The target was a bacterial phosphoesterase, or possibly one domain of it.

Target sequence: MSDASLVIGLISDTHGQVRADVHRALGGVAFILHAGDVCGDEVLMELDLIAPTIAVRGNCDDPDHPRLVRAIERVERGVRIHVSHGHELGVPTVDRLLAAYDADVIVYGHTHRPLFARAGARLVVNPGAAGPRRFDIVPSVARLTIGAGGAVDVELVELSA

Starting minibinder sequence: NLREIRRLFRLYMRRFRDAQRRLPPRRFRLDAEEDDDSSSSYGSFDPERFLRNLERVLREEFARRLPRVPPGERERILQRMMRSFQ

The two are predicted to dock like this:
């Protein structure tokens, strides 16, 4: 059993673009979870250079894309992780996400706005949009760290290039 | 076609060089009161891992885009591309 922390890359709303800073921002992660609106095969290919990448389908994605799933459900060190894009809920508010999904960490996208919210022991995370800059919102990704005892921490990493 | 694979190789080698040189971006922890830009290990870029992943990704692209080229020939072209950077 490893005593080292597990670090998971969280990225969303790339919209066909992988910014150069993503390679350093998600450096060293064990794998990447993409919360949808991937918008192109080349995004997945480039993220695979960083780490194994699992992605959900967002509203701009080809519904028949063979690598995109409706939702991701994983258990890591006893921590239940759910990833979906959020558009399936209409307006994905924290309350709606917590009501819809029974997980310790709920990751979503769609709004392009980074958000970290705790509800007791549960965490709701939007890593922000990593693609083209929109609405004066700085593009970002997130790093999700799970310690040996299942302690969860999340860091936002802003992208400049 | 081989032109697209060469385009991808050039793009990804630019990413490799950029990732080795760039200053870390700002990071914000959930419970942090300020930026933590000091002794934190900014997402360690692992050049050896990147190049292993690049070789794998390109090998898959060779197989997908050039299925009629014998696998040995595809491998020779791939290895020449990888060596030309080094």
């Amino acid at each position: 059993m490893s005593d080292a922390s597990l670090v998971i890359g969280l990225i969303s709303d790339t919209h066909g673009q992988v910014r150069a800073d993503v390679h350093r921002a998600l450096g060293g992660v064990a794998f990447i979870l993409h919360a949808g609106d991937v918008c192109g095969d080349e995004v997945l290919m480039e993220l695979d250079l960083i780490a194994p990448t699992i992605a959900v389908r967002g509203n701009c994605d080809d519904p028949d894309h063979p690598r995109l799933v409706r939702a991701i459900e994983r258990v890591e060190r006893g921590v239940r992780i759910h990833v979906s894009h959020g558009h399936e809920l209409g307006v994905p508010t924290v309350d709606r996400l917590l009501a819809a999904y029974d997980a310790d960490v709920i990751v979503y996208g769609h709004t392009h706005r980074p958000l970290f919210a705790r509800a007791g022991a549960r965490l709701v995370v939007n890593p922000g949009a990593a693609g083209p800059r929109r609405f004066d919102i700085v593009p970002s990704v997130a790093r999700l760290t799970i310690g040996a005892g299942g302690a969860v921490d999340v860091e936002l990493v802003e992208l400049s290039a | 076609n081989l032109r697209e694979i060469r385009r991808l190789f050039r793009l990804y080698m630019r990413r490799f060089r950029d990732a080795q040189r760039r200053l870390p971006p700002r990071r914000f922890r959930l419970d942090a009161e300020e930026d933590d830009d000091s002794s934190s290990s900014y997402g360690s870029f692992d050049p050896e891992r990147f190049l292993r992943n690049l070789e794998r990704v390109l090998r898959e692209e060779f197989a997908r885009r050039l299925p009629r080229v014998p696998p040995g020939e595809r491998e020779r072209i791939l290895q020449r591309m990888m060596r030309s950077f080094q």

Binding was never measured, and every structure and effect described here is a computed prediction.

The F28Q/R49E design was predicted to bind much more loosely than its parent, the starting minibinder. Phe28, in the binder's strand, had paired backbones with the target's Leu156 and rested against Leu156 and Glu158, whereas Gln28 made no lasting contact. Arg49, in helix 2, had hydrogen-bonded to the target backbone at Val29, Ala30 and Ile50, but Glu49 only grazed Ile50, as might be expected of a side chain that cannot donate to carbonyls. The binder's Arg27 and Arg29 also lost their salt bridges. Either substitution could have been responsible, and both were dropped.

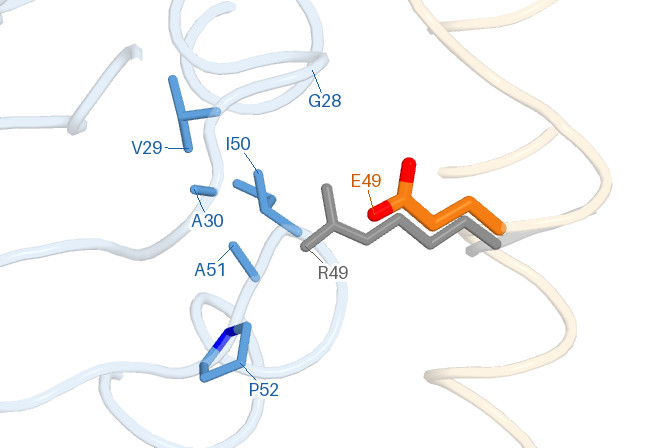
R49E near the target's Val29, Ala30, Ile50 and Ala51, with the old side chain in gray, the new one in orange and target residues in blue. Here and below, any dashes link polar atoms that lie close in one sampled model; the description keeps to bonds found in a majority of the models.

F50H amounted to a large predicted setback. Phe50, in helix 2 of the binder, had lain against the target's Leu49, and with histidine there the binder could not be placed reliably. A smaller, more polar ring probably made a poor partner for the leucine. The parent kept Phe50.

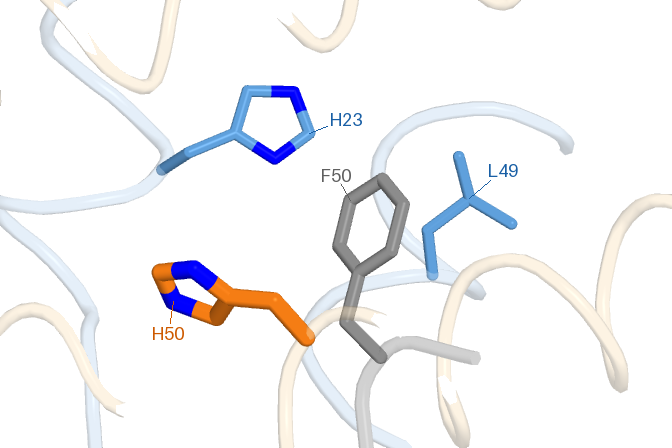
F50H laid onto the parent's pose, with the target's His23 and Leu49.

The modelled interaction with the target was unaffected by F28Y. Like phenylalanine, the binder's Tyr28 paired backbones with the target's Leu156 and lay against Leu156 and Glu158. The ring apparently did the work, and the added hydroxyl neither helped nor hindered. The parent was unchanged.

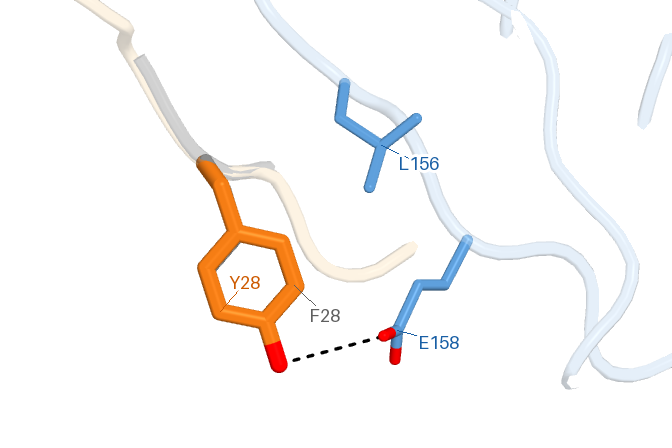
F28Y beside the target's Leu156 and Glu158.

Judged against the parent, the predicted effect of R29H on binding was neutral. Arg29, in the binder's strand, had formed a salt bridge with the target's Asp153 and leaned on Glu155. His29 replaced the bridge with a hydrogen bond and kept the Glu155 contact, suggesting that a polar donor could serve without a full positive charge. It was not carried forward.

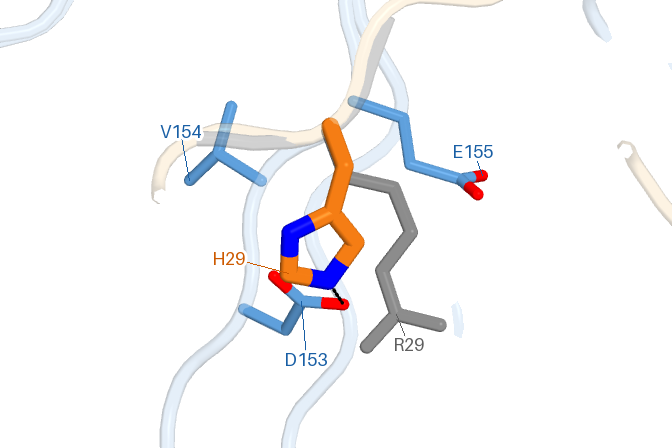
R29H with the target's Asp153, Val154 and Glu155.

With L54M/E55R, predicted binding deteriorated sharply. Leu54, in helix 2, had sat against the target's Leu49, which Met54 hardly reached, and the binder adopted a different pose. Position 55 had no stable target contact as either glutamate or arginine. These contacts did not explain so large a loss or show which substitution caused it, and neither was kept.

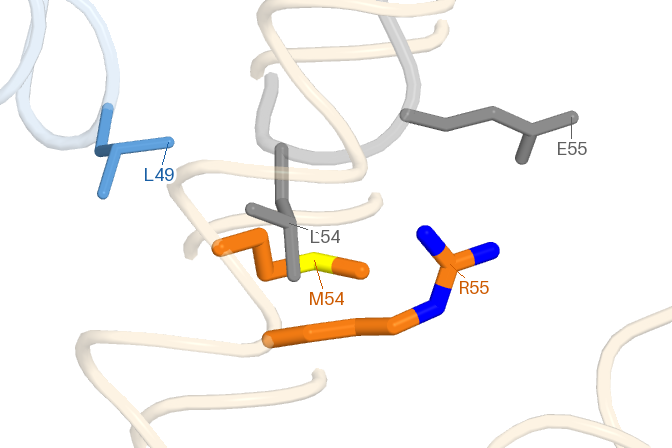
L54M/E55R and the target's Leu49.

According to the model, R29F likely diminished binding greatly. The binder's Arg29 had bridged to the target's Asp153, and with phenylalanine no dependable pose emerged. Since histidine had been tolerated, the likely problem was a wholly nonpolar ring that offered no hydrogen bond to the acidic Asp153 and Glu155. Arg29 stayed.

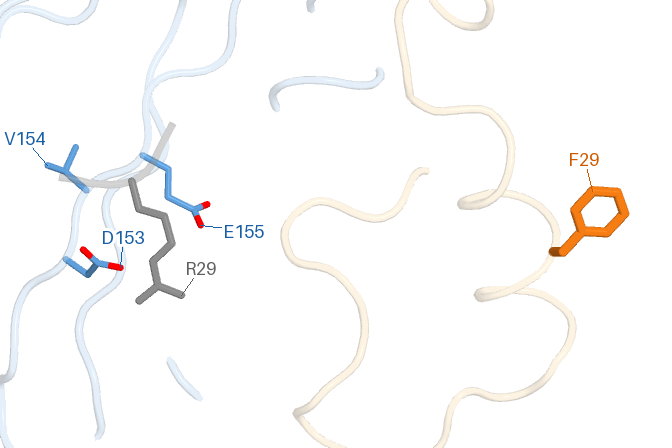
R29F superimposed on the parent's pose, with the target's Asp153, Val154 and Glu155.

The R27P/Y42G design was likely a looser binder than the parent. Arg27, in the strand, had formed a salt bridge with the target's Glu155 and rested on Val157, whereas Pro27 only brushed that stretch. Further along, the binder's Leu30 lost its contacts with the target's Arg118 and Val154. Loop position 42 went from grazing the target's Arg24 and Ala25 to grazing Arg143 and Glu155. Proline suits strands poorly, but this design alone could not separate the two substitutions, and it was set aside.

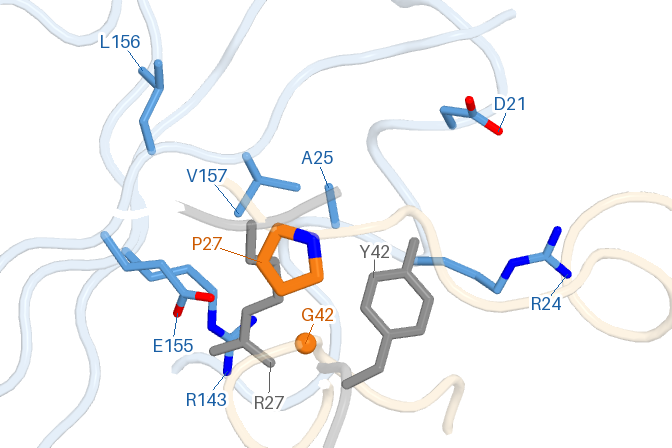
R27P/Y42G with the target's Arg24, Ala25, Arg143, Glu155 and Val157.

S44Q came out as a neutral change in the prediction. Ser44, in the binder's long loop, had made a backbone-to-backbone hydrogen bond with the target's Gly28, while Gln44 only skimmed Gly27 and Gly28. That bond seemed to contribute little in this parent, which was retained.

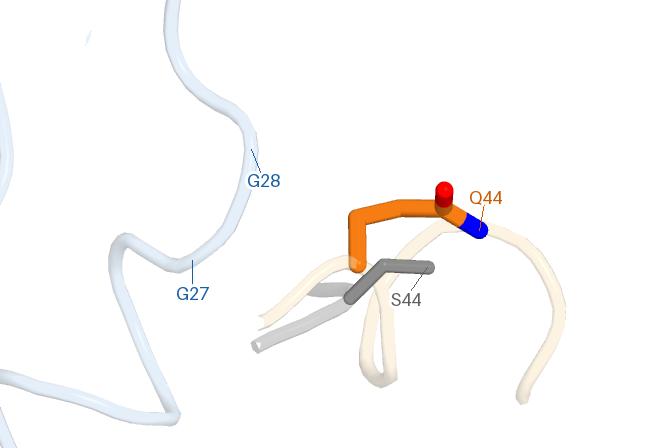
S44Q next to the target's Gly27 and Gly28.

The predicted interaction benefited from Y42G on its own. The binder's Tyr42 had only grazed the target's Arg24 and Ala25, and Gly42 made no persistent contact, but the binder's Arg27 now lay against the target's Arg143. Removing a bulky, little-used ring may have let the loop settle more comfortably. The result also pointed to R27P as the harmful half of the earlier pair. This design became the parent.

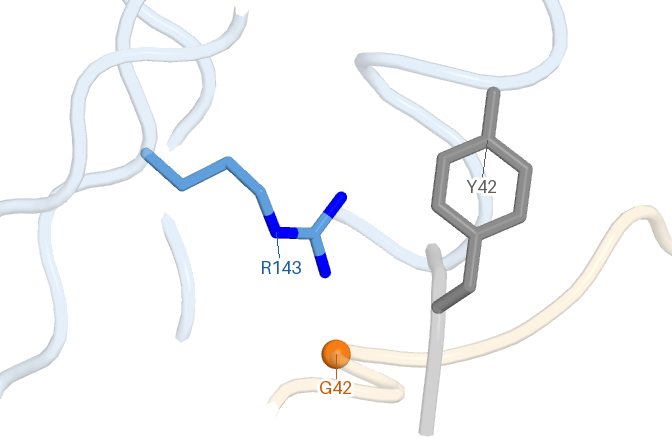
Y42G near the target's Arg143, with the old binder laid onto the new pose.

Relative to that new parent, the computed effect of S44D/L54A was an improvement in binding. Loop position 44 skimmed the target's Gly27 and Gly28 both before and after. In helix 2, Ala54 gave up most of the leucine's contact with the target's Leu49, and the binder's Tyr12 lost touch with the target's Glu46. The contacts did not account for the gain, and neither substitution could be credited alone, although a large side chain at 54 was evidently dispensable. Both were carried forward.

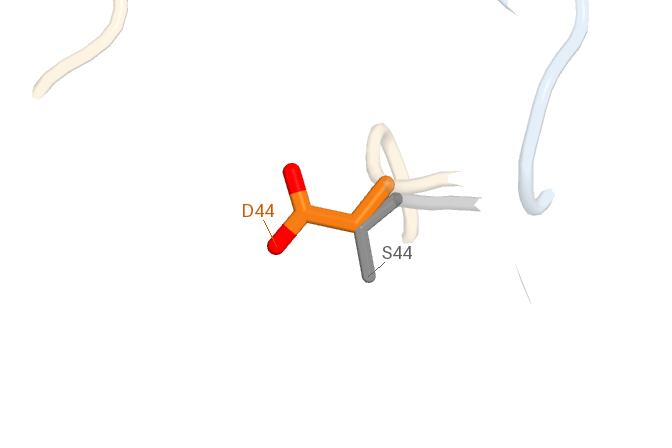
S44D, with no target residue close enough to be drawn.

For R27W/L30S, the upshot was a steep fall in predicted binding. The binder's Arg27 had bridged to the target's Glu155 and lain against Arg143 and Val157. Leu30, just past the strand, had contacted the target's Phe116, Arg118 and Val154 and paired backbones with Val154. The variant could not be positioned with any confidence. Losing a charge pair and a hydrophobic contact together may have released the strand, but their shares were unknown. The parent stood.

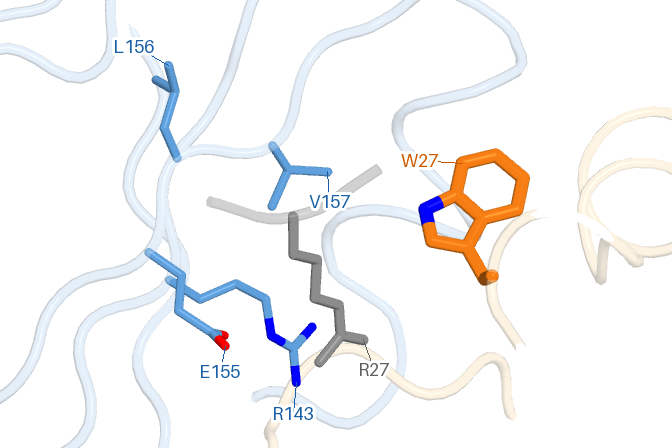
R27W placed on the parent's pose, with the target's Arg143, Glu155, Leu156 and Val157.

The model indicated that R27K/R29E likely weakened binding severely. The two strand arginines had formed salt bridges with the target's Glu155 and Asp153, and neither replacement held a lasting contact. The pose shifted, and the binder's Ala19 lost its hydrogen bond to the target's Arg24. Glu29 may have been repelled by the acidic pair, though a cost from Lys27 could not be excluded. Both arginines were retained.

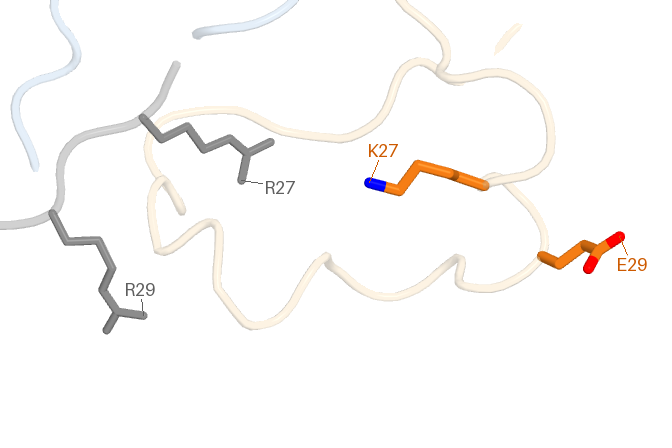
R27K/R29E, with the old binder laid onto the new pose and no target residue near enough to be drawn.

The Y12D design was expected to bind far more loosely than the parent. Tyr12, in helix 1, had rested on the target's Leu49, and with aspartate no trustworthy pose was found. The substitution probably stripped cover from the leucine while bringing a negative charge near the target's Glu46. It was discarded.

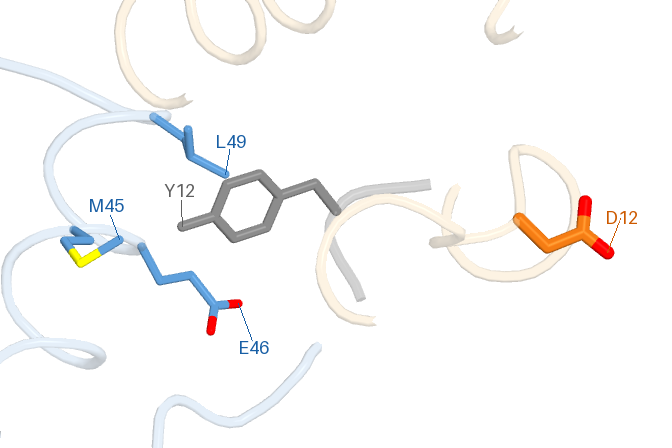
Y12D overlaid on the parent's pose, with the target's Met45, Glu46 and Leu49.

L30P was, in sum, predicted to be neutral. The binder's Pro30 kept the contact with the target's Phe116 but lost the leucine's contacts with Arg118 and Val154, including the backbone hydrogen bond. A nonpolar touch on Phe116 may have been enough at this end of the strand. The parent kept Leu30.

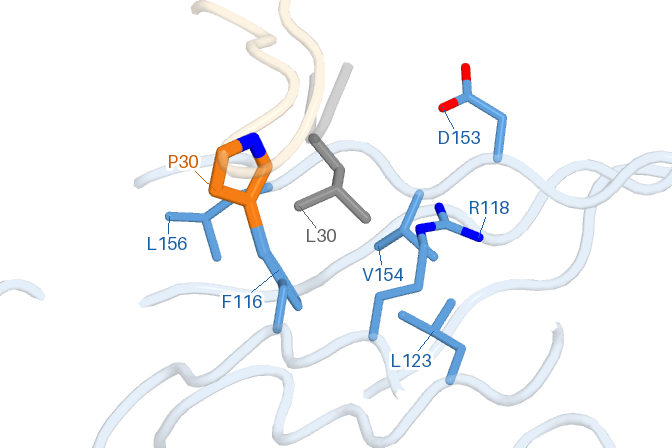
L30P with the target's Phe116, Arg118 and Val154.

The modelled interaction gained from L23P. Position 23, in the loop between helix 1 and the strand, only grazed the target's Arg24 as either residue. However, the binder's neighboring Pro24 now lay against Arg24, and its Asp44 formed a backbone hydrogen bond with the target's Gly28. Proline restricts the backbone and may have held the loop in a shape that fitted the target. This design became the parent.

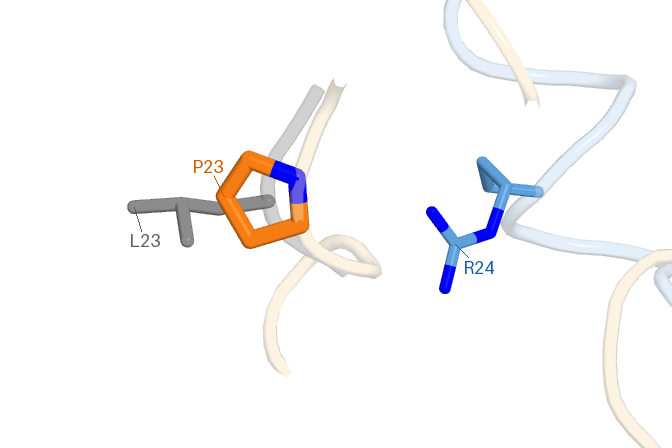
L23P beside the target's Arg24.

Compared with the parent, L8M had a neutral effect on predicted binding. Leu8, in helix 1, had touched the target's Glu42 and Met45, while Met8 touched only Met45. Either hydrophobic side chain seemed adequate against the target's methionine, and Leu8 was kept.

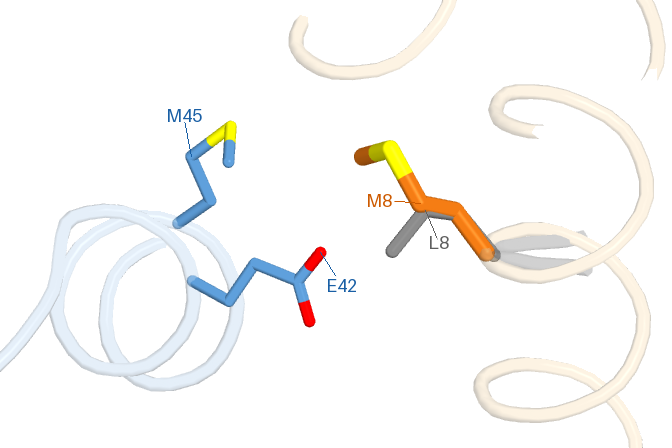
L8M with the target's Glu42 and Met45.

With N53S, predicted binding declined. Asn53, in helix 2, had hydrogen-bonded to the target backbone at Asp48 and Leu49. Ser53 still touched Leu49 but made neither bond, probably because it was too short to reach. The binder's Asp44 also lost a salt bridge that it made with the target's Arg24 in the parent. Asn53 was retained.

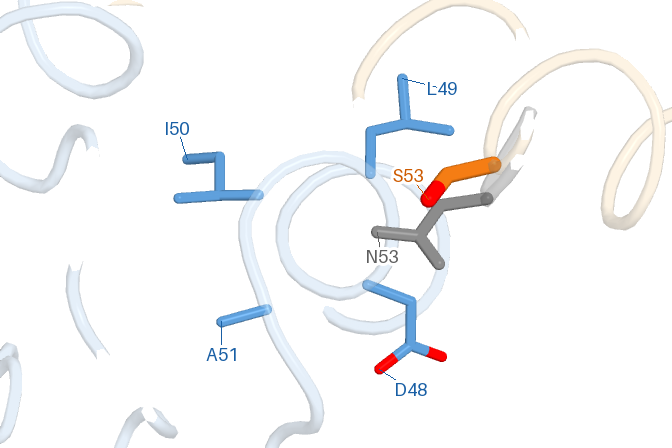
N53S with the target's Asp48, Leu49, Ile50 and Ala51.

The best design overall carried L23P/Y42G/S44D/L54A. It was predicted to bind far better than the starting minibinder, and its interface was modelled with confidence.

Final sequence: NLREIRRLFRLYMRRFRDAQRRPPPRRFRLDAEEDDDSSSSGGDFDPERFLRNAERVLREEFARRLPRVPPGERERILQRMMRSFQ

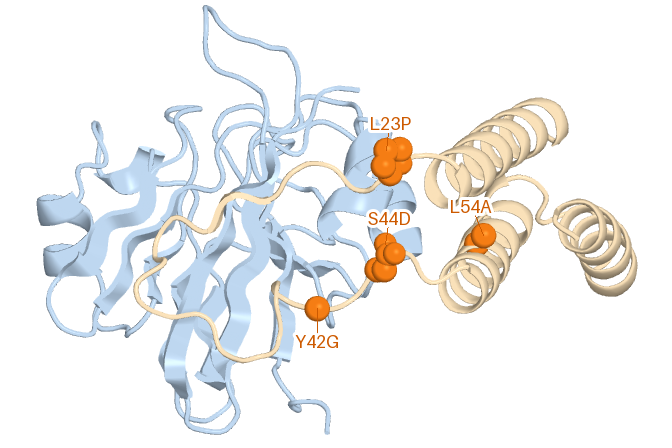
The whole final complex, with the target in pale blue, the binder in pale orange and the side chains that differ from the start as orange spheres.

The predictions favored a binder that covered the target's Met45 and Leu49 with nonpolar side chains from both helices. Tyr12 and Phe50 were the clearest needs, with aspartate and histidine, respectively, to be avoided. Leucine or methionine served at binder position 8, and alanine was enough at 54. Around this patch, the favored design offered hydrogen-bond donors to the target backbone from Asn53 and Arg49, and serine was a poor substitute at 53. Its Arg7 and Arg15 formed salt bridges with the target's Glu42 and Glu46, though neither was varied.

Along the target's strand from Asp153 to Glu158, the predictions favored a paired binder strand with an aromatic residue at 28 and a polar donor at 29, arginine or histidine rather than phenylalanine. Arginine was the safest choice at 27, where proline appeared harmful and tryptophan and lysine were seen only in poorly performing pairs. Leucine or proline sufficed at 30, against the target's Phe116. Acidic residues at binder positions 29 and 49 looked risky, although each was tried only alongside another substitution.

In the binder's loops, the predictions favored proline at 23 and glycine rather than tyrosine at 42. In the final model, the backbone of Gly42 hydrogen-bonded to the target's Arg143, and Asp44, which arrived together with Ala54, paired with the target's Arg24. Overall, the modelled gains came from keeping the helix and strand anchors intact while adjusting residues at their margins.